The target is a DUF397 domain-containing protein from Kineosporia, a member of a family whose name marks it as a domain of unknown function. The binder is a minibinder of 82 residues.

Target: MAKNISLAPESEPKDSWRASSACSTLTCVQVLILPDKSEVRLRASHDVSGAVLTFTASEWRAFTTGVRNSEFDV

Starting binder: MSDDDIRVISARGFPTPSGRLLVLVAVRTKRGARGIYLFLLDSPSSAEAIAIDSEDLSERERRRALRLARREARRLWRRRYS

Here is the predicted structure of the unmutated complex.
């Protein structure tokens, strides 16, 4: 029996997904900015599950502020 | 692979402007491999996640690490919003 057809996890506009220029590995976080929807989406480039986190614009601004303030350092 | 081989070493939750919880969970195996998971929770039963650093984990370790991280993220949700 063939595996179920997985919906391509990247059915959104693929040309807009970007990774940081600081990323040097194959396992980078990618970001899709959708100004028309006031959304930002994140995915892991190597994740075959197709998981995507969707932030509202205000959530994204709060997240990036936290990043700049070292609130999420590991 | 058992839970004894993978431990949560950090778990932090941050409320979002829309009333969700952003959770960052870091795990480590006994051999020193690390995984970092990001969750955006809107209920105790819903936990969208991405692995922002899991390159050093095997596929089996990634599955178990995700389960552990999700359990921890849900625990943080319950503490904040129970």

The site on the target combines a greasy centre with a charged rim. Leu42, Leu53, Phe55, Phe63 and Phe72 supply most of the hydrophobic surface, with Val29 and Val74 further out. Around them sit acidic residues: Asp47, Glu59, Glu71 and Asp73. The starting binder meets this surface mainly with its strands. Its Leu22, Leu24, Leu38, Leu40, Ile50 and Ile52 cover hydrophobic residues, while its Arg20 forms a salt bridge with the target's Glu59 and its Arg12 hydrogen-bonds to the backbone of the target's Glu71.

No binding was measured here: the structures and the effects of every edit are computed by structure prediction. Each step edits the current lead, the best design so far, and is compared with it.

The first step edits three neighbours on the binder's fourth strand: Ile50Val, Ala51Pro and Ile52Leu. Ile50 lies against the target's Leu42, Arg43, Ala51 and Leu53, Ala51 only grazes Ala44 and His46, and Ile52 rests on Val29. The trio is predicted to be beneficial and becomes the current lead. Val50 keeps all its neighbours and adds the target's Ala44, and Pro51 now sits firmly against Ala44 and Asp47. Leu52 touches Val29 and Leu42 only lightly, and the binder's Glu55 loses its contacts with Thr27. A likely reason for the gain is the extra nonpolar surface that proline brings, though the three edits are not separated.

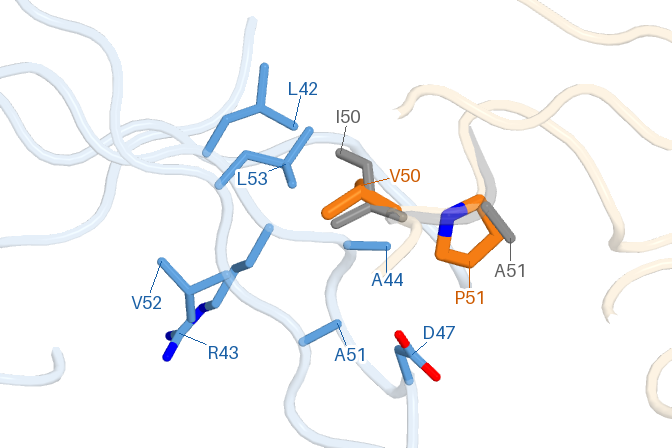
Ile50Val and Ala51Pro beside the target's Leu42, Arg43, Ala44, Asp47 and Leu53, with the old side chains in gray, the new ones in orange and the target's residues in blue. Only one of the repeated predictions is pictured each time, with dashes for its possible hydrogen bonds; the text follows the consensus of the predictions, so the two can differ.

The next step pairs Leu40Ile, on the third strand, with Glu55Phe, in a loop. Leu40 is pressed against the target's Leu53 and Phe55, and Glu55 hydrogen-bonds to Thr25. This pair is far inferior by the score, so the lead stands. The prediction no longer places the complex with confidence, which leaves no new contacts to read. Isoleucine is as greasy as leucine but branches differently, so shape may matter at position 40; equally, Phe55 swaps a charged side chain for a large aromatic one.

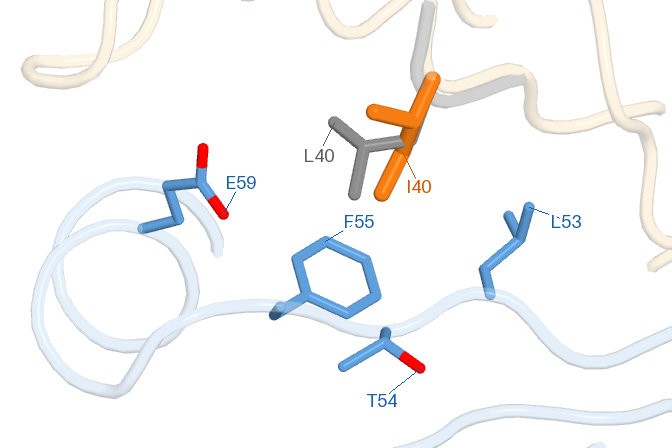
Leu40Ile near the target's Leu53, Thr54, Phe55 and Glu59.

Now Pro17Asp, in the loop after the first strand, comes with Ala33Gly. Pro17 rests on the target's Ser58, Glu59 and Ala62, while Ala33 has no steady contact with the target. In silico the double edit outperforms the lead and replaces it. Asp17 gives up the proline's packing but hydrogen-bonds to the target's Ser58, even though its negative charge lies close to Glu59. The new polar contact probably outweighs that repulsion, but Gly33 may contribute in ways the contacts don't show.

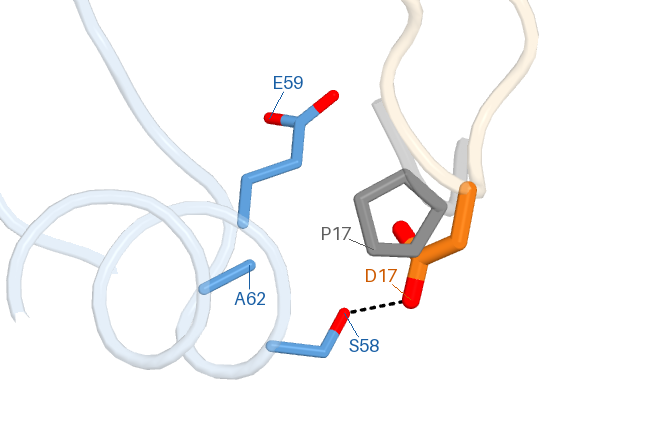
Pro17Asp facing the target's Ser58, Glu59 and Ala62.

Position 17 is edited again, with Asp17Glu, alongside Pro51Ala and Glu55Ser. In the lead, Asp17 holds Ser58, Pro51 rests on Ala44 and Asp47, and Glu55 lies against Thr25. The set is predicted to be deleterious, and the lead is kept. Glu17 still hydrogen-bonds to the target's Ser58, and the close approach to Glu59 is gone, so that contact does not account for the loss. Ala51 and Ser55 make only light contacts, and the smaller side chains probably leave less surface buried.

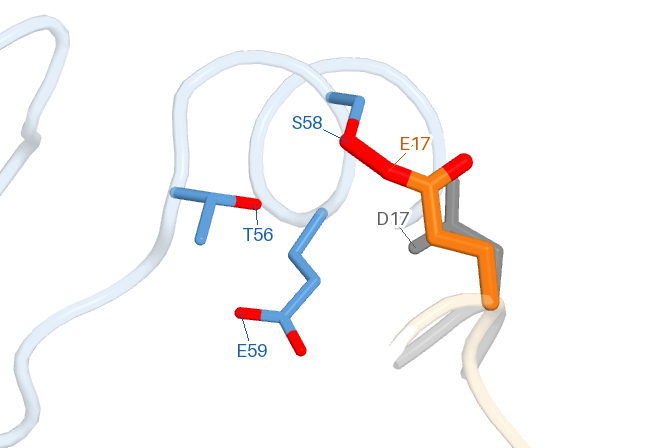
Asp17Glu beside the target's Thr56, Ser58 and Glu59.

Leu40 comes up once more, this time as Leu40Tyr, joined by Ala49Leu in the loop before the fourth strand. Leu40 still covers the target's Leu53 and Phe55, while Ala49 makes only slight contact with Asp47, Ser49 and Ala51. The pair underperforms by a wide margin in silico, and the lead does not change. No reliable arrangement of the complex is predicted. Tyrosine is bulkier than leucine and carries a hydroxyl group, which may suit this greasy spot poorly, but the larger side chain at position 49 could also be at fault.

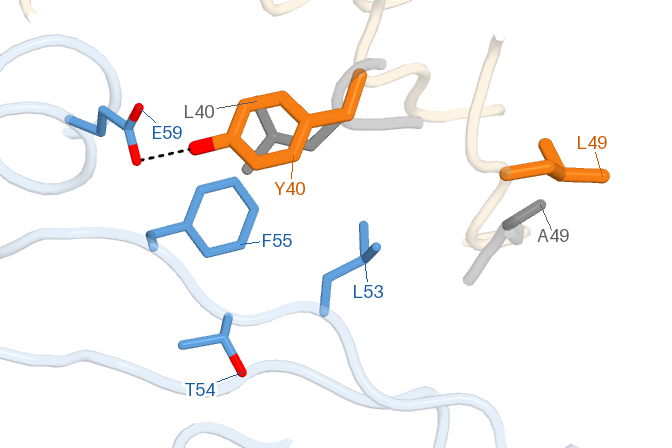
Leu40Tyr and Ala49Leu near the target's Leu53, Thr54, Phe55 and Glu59.

Phe14Tyr, on the first strand, is tried with Glu55Asp. Phe14 stacks its bulk against the target's Phe72, and Glu55 leans on Thr25. The result is predicted to be neutral, so the lead remains. Tyr14 keeps Phe72 and adds a hydrogen bond to the backbone of the target's Glu71; Asp55 hydrogen-bonds to Thr27. Both edits preserve the general character of the side chain they replace, which fits the flat outcome, although the added hydrogen bonds bring no visible benefit.

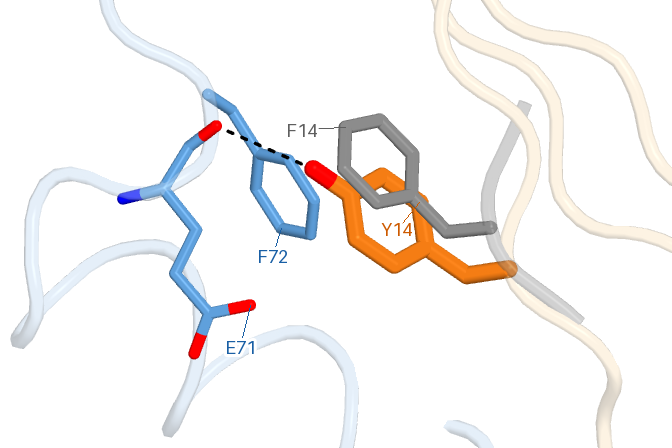
Phe14Tyr beside the target's Glu71 and Phe72.

Three polar positions change together in Arg12His, Thr16Glu and Ser18Gly. Arg12 hydrogen-bonds to the backbone of the target's Glu71, while Thr16 and Ser18 each hydrogen-bond to its Glu59. By the score this combination is far inferior, and the lead holds. The predicted complex is too uncertain to show replacement contacts. Glu16 would set a negative charge near the target's Glu59, a plausible source of repulsion, yet the other two edits also disturb polar contacts and cannot be cleared.

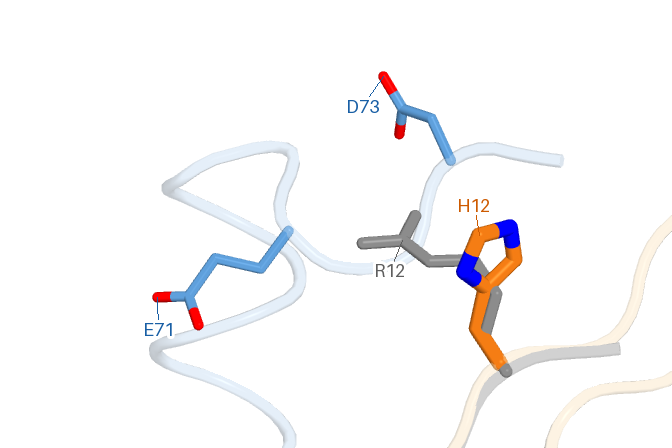
Arg12His, laid onto the earlier design's pose, near the target's Glu71 and Asp73.

The following set is Ser18Asn, Leu40Arg and Pro51Phe. Ser18 hydrogen-bonds to the target's Glu59, Leu40 covers Leu53 and Phe55, and Pro51 sits against Ala44 and Asp47. It is predicted to be strongly deleterious, leaving the lead in place. Once again the binder cannot be placed with confidence. Arg40 would bring a positive charge to a hydrophobic patch, which is probably costly, though the trial does not isolate it from the much larger side chain at position 51.

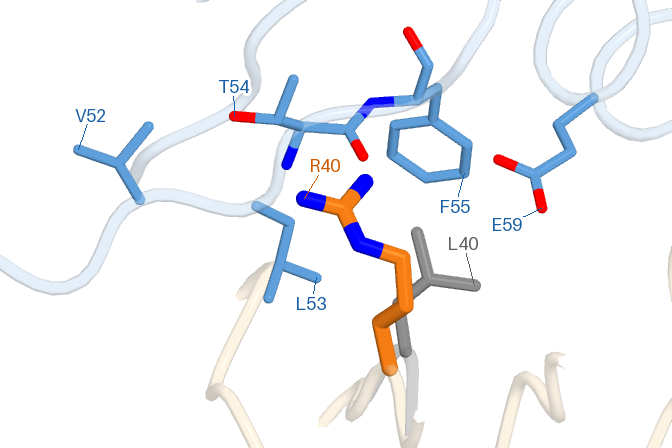
Leu40Arg, laid onto the earlier design's pose, near the target's Val52, Leu53, Thr54, Phe55 and Glu59.

Leu24Phe, Glu48Lys and Val50Lys are made together. Leu24 lies on the target's Phe72, Glu48 brushes Ala51, Val52 and Leu53, and Val50 nestles among Leu42, Arg43, Ala44, Ala51 and Leu53. The trio falls far behind the lead in silico and is dropped, with no dependable pose to inspect. A lysine at position 50 would put a positive charge among mostly nonpolar neighbours and close to the target's Arg43. That is a reasonable suspect, but the edits were not tested apart.

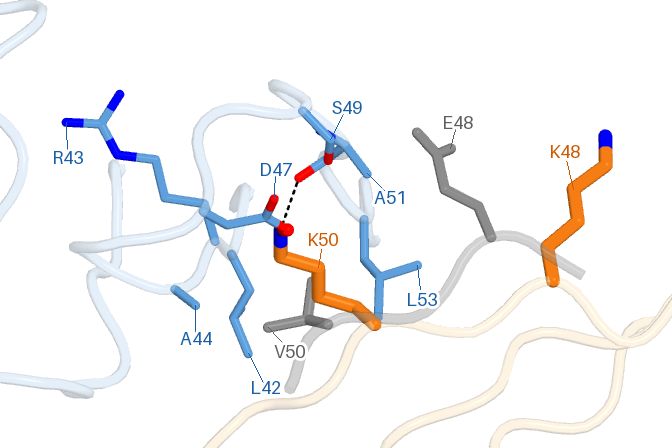
Val50Lys and Glu48Lys near the target's Leu42, Arg43, Ala44, Asp47, Ser49, Ala51 and Leu53.

Position 14 returns with Phe14Met, accompanied by Gly13Gln and Arg80Glu. Phe14 rests on the target's Phe72; Gly13 and Arg80, the latter on the binder's helix, have no steady contact with the target. This set is superior by the score and becomes the current lead. Met14 reaches Ala62 and Phe63 as well as Phe72, and Gln13 lightly touches Phe72. Arg12 shifts too: it now lies against Phe72 and hydrogen-bonds to the backbone of Asp73 instead of Glu71. Methionine's long, flexible, nonpolar side chain may explain the wider contact, while any effect of Glu80 is not visible at the interface.

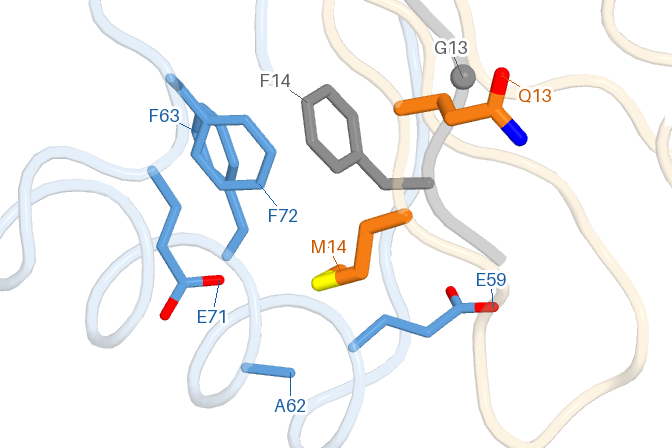
Phe14Met and Gly13Gln beside the target's Glu59, Ala62, Phe63, Glu71 and Phe72.

Ser45Glu, Leu52Ile and Asp56Gly come next. Leu52 rests on the target's Val29, and the other two, both in loops, have no steady target contact. The set is predicted to be neutral, and the lead is retained. Ile52 still covers Val29, and the binder's Glu48 now lies against the target's Ala51. Leucine and isoleucine are similar in size and greasiness, so an even result at this position is unsurprising.

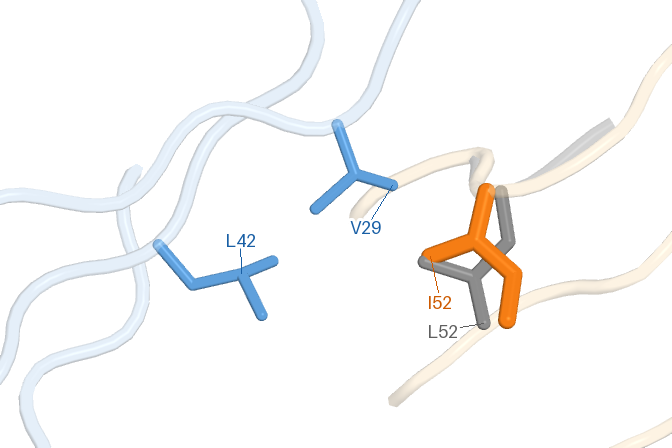
Leu52Ile near the target's Val29 and Leu42.

Another trio is Arg12Ala, Pro51Phe and Leu52Phe. Arg12 lies on the target's Phe72 and hydrogen-bonds to the backbone of Asp73, Pro51 contacts Ala44 and Asp47, and Leu52 covers Val29. The edited design is far inferior by the score, so nothing is carried forward, and its predicted pose is not trustworthy. Ala12 cannot supply the arginine's side-chain hydrogen bond, and two neighbouring phenylalanines add a good deal of bulk. Either change, or both, could be responsible.

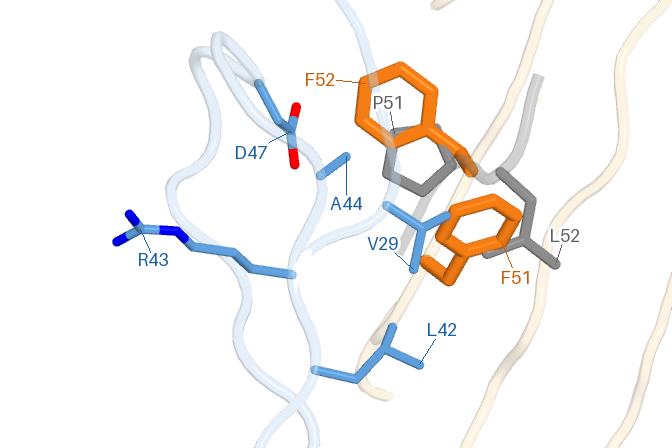
Pro51Phe and Leu52Phe, laid onto the earlier design's pose, near the target's Val29, Leu42, Arg43, Ala44 and Asp47.

Arg12 changes again in Arg12Lys, now with Leu22Pro on the second strand. Arg12 makes the contacts just described, and Leu22 is buried against the target's Phe55, Phe63 and Phe72. The pair is predicted to be severely deleterious, and the lead survives. Here contacts can be read: Lys12 keeps Phe72 but loses the hydrogen bond to Asp73, Pro22 keeps only Phe55, and Asp17 loses Ser58. Proline lacks the backbone hydrogen that strand pairing often uses, so it may disturb the strand as well as shrink the contact.

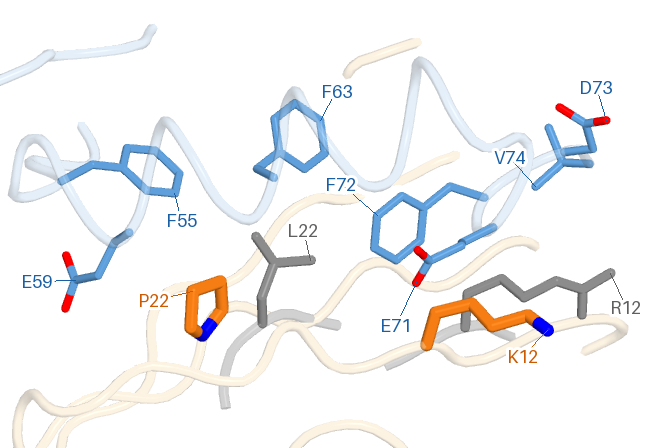
Arg12Lys and Leu22Pro near the target's Phe55, Glu59, Phe63, Glu71, Phe72, Asp73 and Val74.

Leu22Lys follows, with Phe39Leu and Glu55Leu. Leu22 sits among the target's three phenylalanines, Phe39 only skims Leu53, and Glu55 lies against Thr25. In silico the set underperforms heavily and is discarded, without a clear binding pose. Putting lysine's charge among Phe55, Phe63 and Phe72 is probably unfavorable, though the other edits also remain in play.

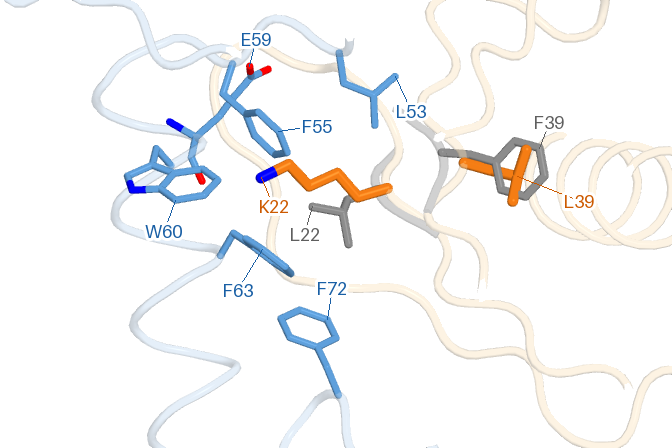
Leu22Lys and Phe39Leu, laid onto the earlier design's pose, near the target's Leu53, Phe55, Glu59, Trp60, Phe63 and Phe72.

Two familiar positions are then edited at once, Arg12Asn and Leu40Ser. Arg12 covers Phe72 and hydrogen-bonds to the backbone of Asp73; Leu40 lies against Leu53 and Phe55. The score puts this pair far below the lead, which is unchanged, and the complex is not confidently predicted. Both replacements are shorter, and Ser40 is polar where the target is greasy, so lost hydrophobic contact is a likely part of the problem.

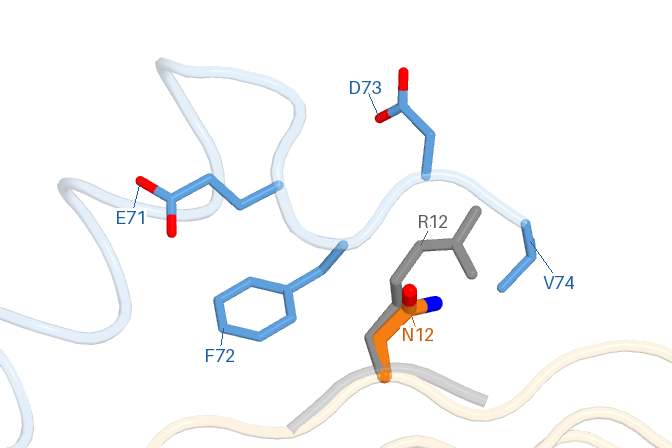
Arg12Asn near the target's Glu71, Phe72, Asp73 and Val74.

Asp17Tyr, Leu24Met and Leu52Phe make up the last step. Asp17 hydrogen-bonds to the target's Ser58 near Glu59, Leu24 rests on Phe72 and Val74, and Leu52 covers Val29. The combination is predicted to be highly deleterious, and the lead stays. Tyr17 has no steady contact, whereas Met24 adds Phe63 and Phe52 adds Leu42. Losing the hydrogen bond to Ser58 may hurt, but the contacts alone don't explain so large a drop.

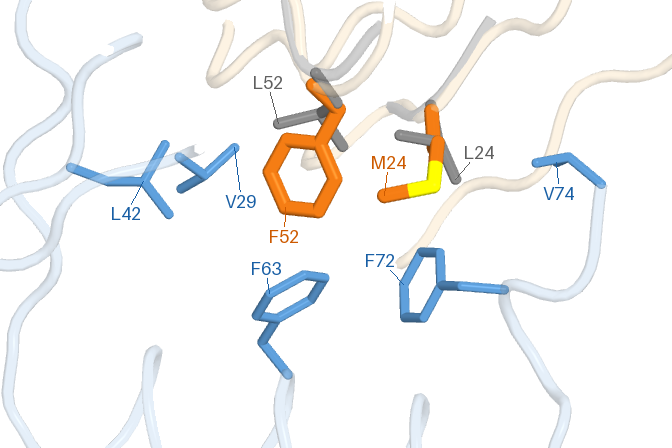
Leu24Met and Leu52Phe near the target's Val29, Leu42, Phe63, Phe72 and Val74.

The overall best is therefore the design that gained Gln13, Met14 and Glu80, on top of the earlier Asp17, Gly33, Val50, Pro51 and Leu52. It is predicted to be far superior to the starting binder, with a confidently modelled interface.

Final binder: MSDDDIRVISARQMPTDSGRLLVLVAVRTKRGGRGIYLFLLDSPSSAEAVPLDSEDLSERERRRALRLARREARRLWRREYS

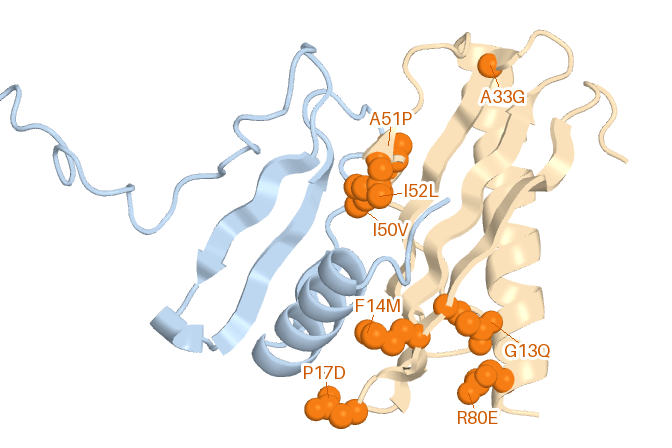
The whole final complex, with the target in pale blue, the binder in pale orange and the side chains that differ from the start as orange spheres.

What the predictions favor on this target is a hydrophobic core framed by well-placed polar contacts. Binder positions 22, 24, 40 and 50 face the target's greasy centre, and the lead fills them with Leu, Leu, Leu and Val. Every set that replaces Leu40 does far worse, whether with Ile, Tyr, Arg or Ser, so leucine looks like the safe choice, although each replacement had company. Charged residues at 22, 40 and 50 are best avoided, as is proline at 22. At position 14, a nonpolar side chain that reaches Phe63 and Phe72 is favored: Met appears in an improved set, while Tyr in place of Phe makes no difference.

At the edge, position 51 favors proline over the alanine or phenylalanine tried there, and position 52 accepts Leu or Ile, while both sets with Phe52 fare badly. Position 17 favors a short acidic side chain that can hold the target's Ser58; Glu keeps that contact but comes in a weaker set, and Tyr loses it. Arg12 is worth keeping, since His, Ala, Lys and Asn all appear only in sets that do far worse.

Around the target's Glu59, the lead keeps Thr16, Ser18 and Arg20. Arg20 was never edited, so its salt bridge is a sensible feature rather than a tested one, and the sets that change Ser18 or put Glu at position 16 fall far behind. Position 55 looks more tolerant of a small acidic change, with Asp in a neutral pair, but the sets with Phe or Leu there do much worse. Because most edits arrived in groups, these are preferences to test one at a time, not settled rules.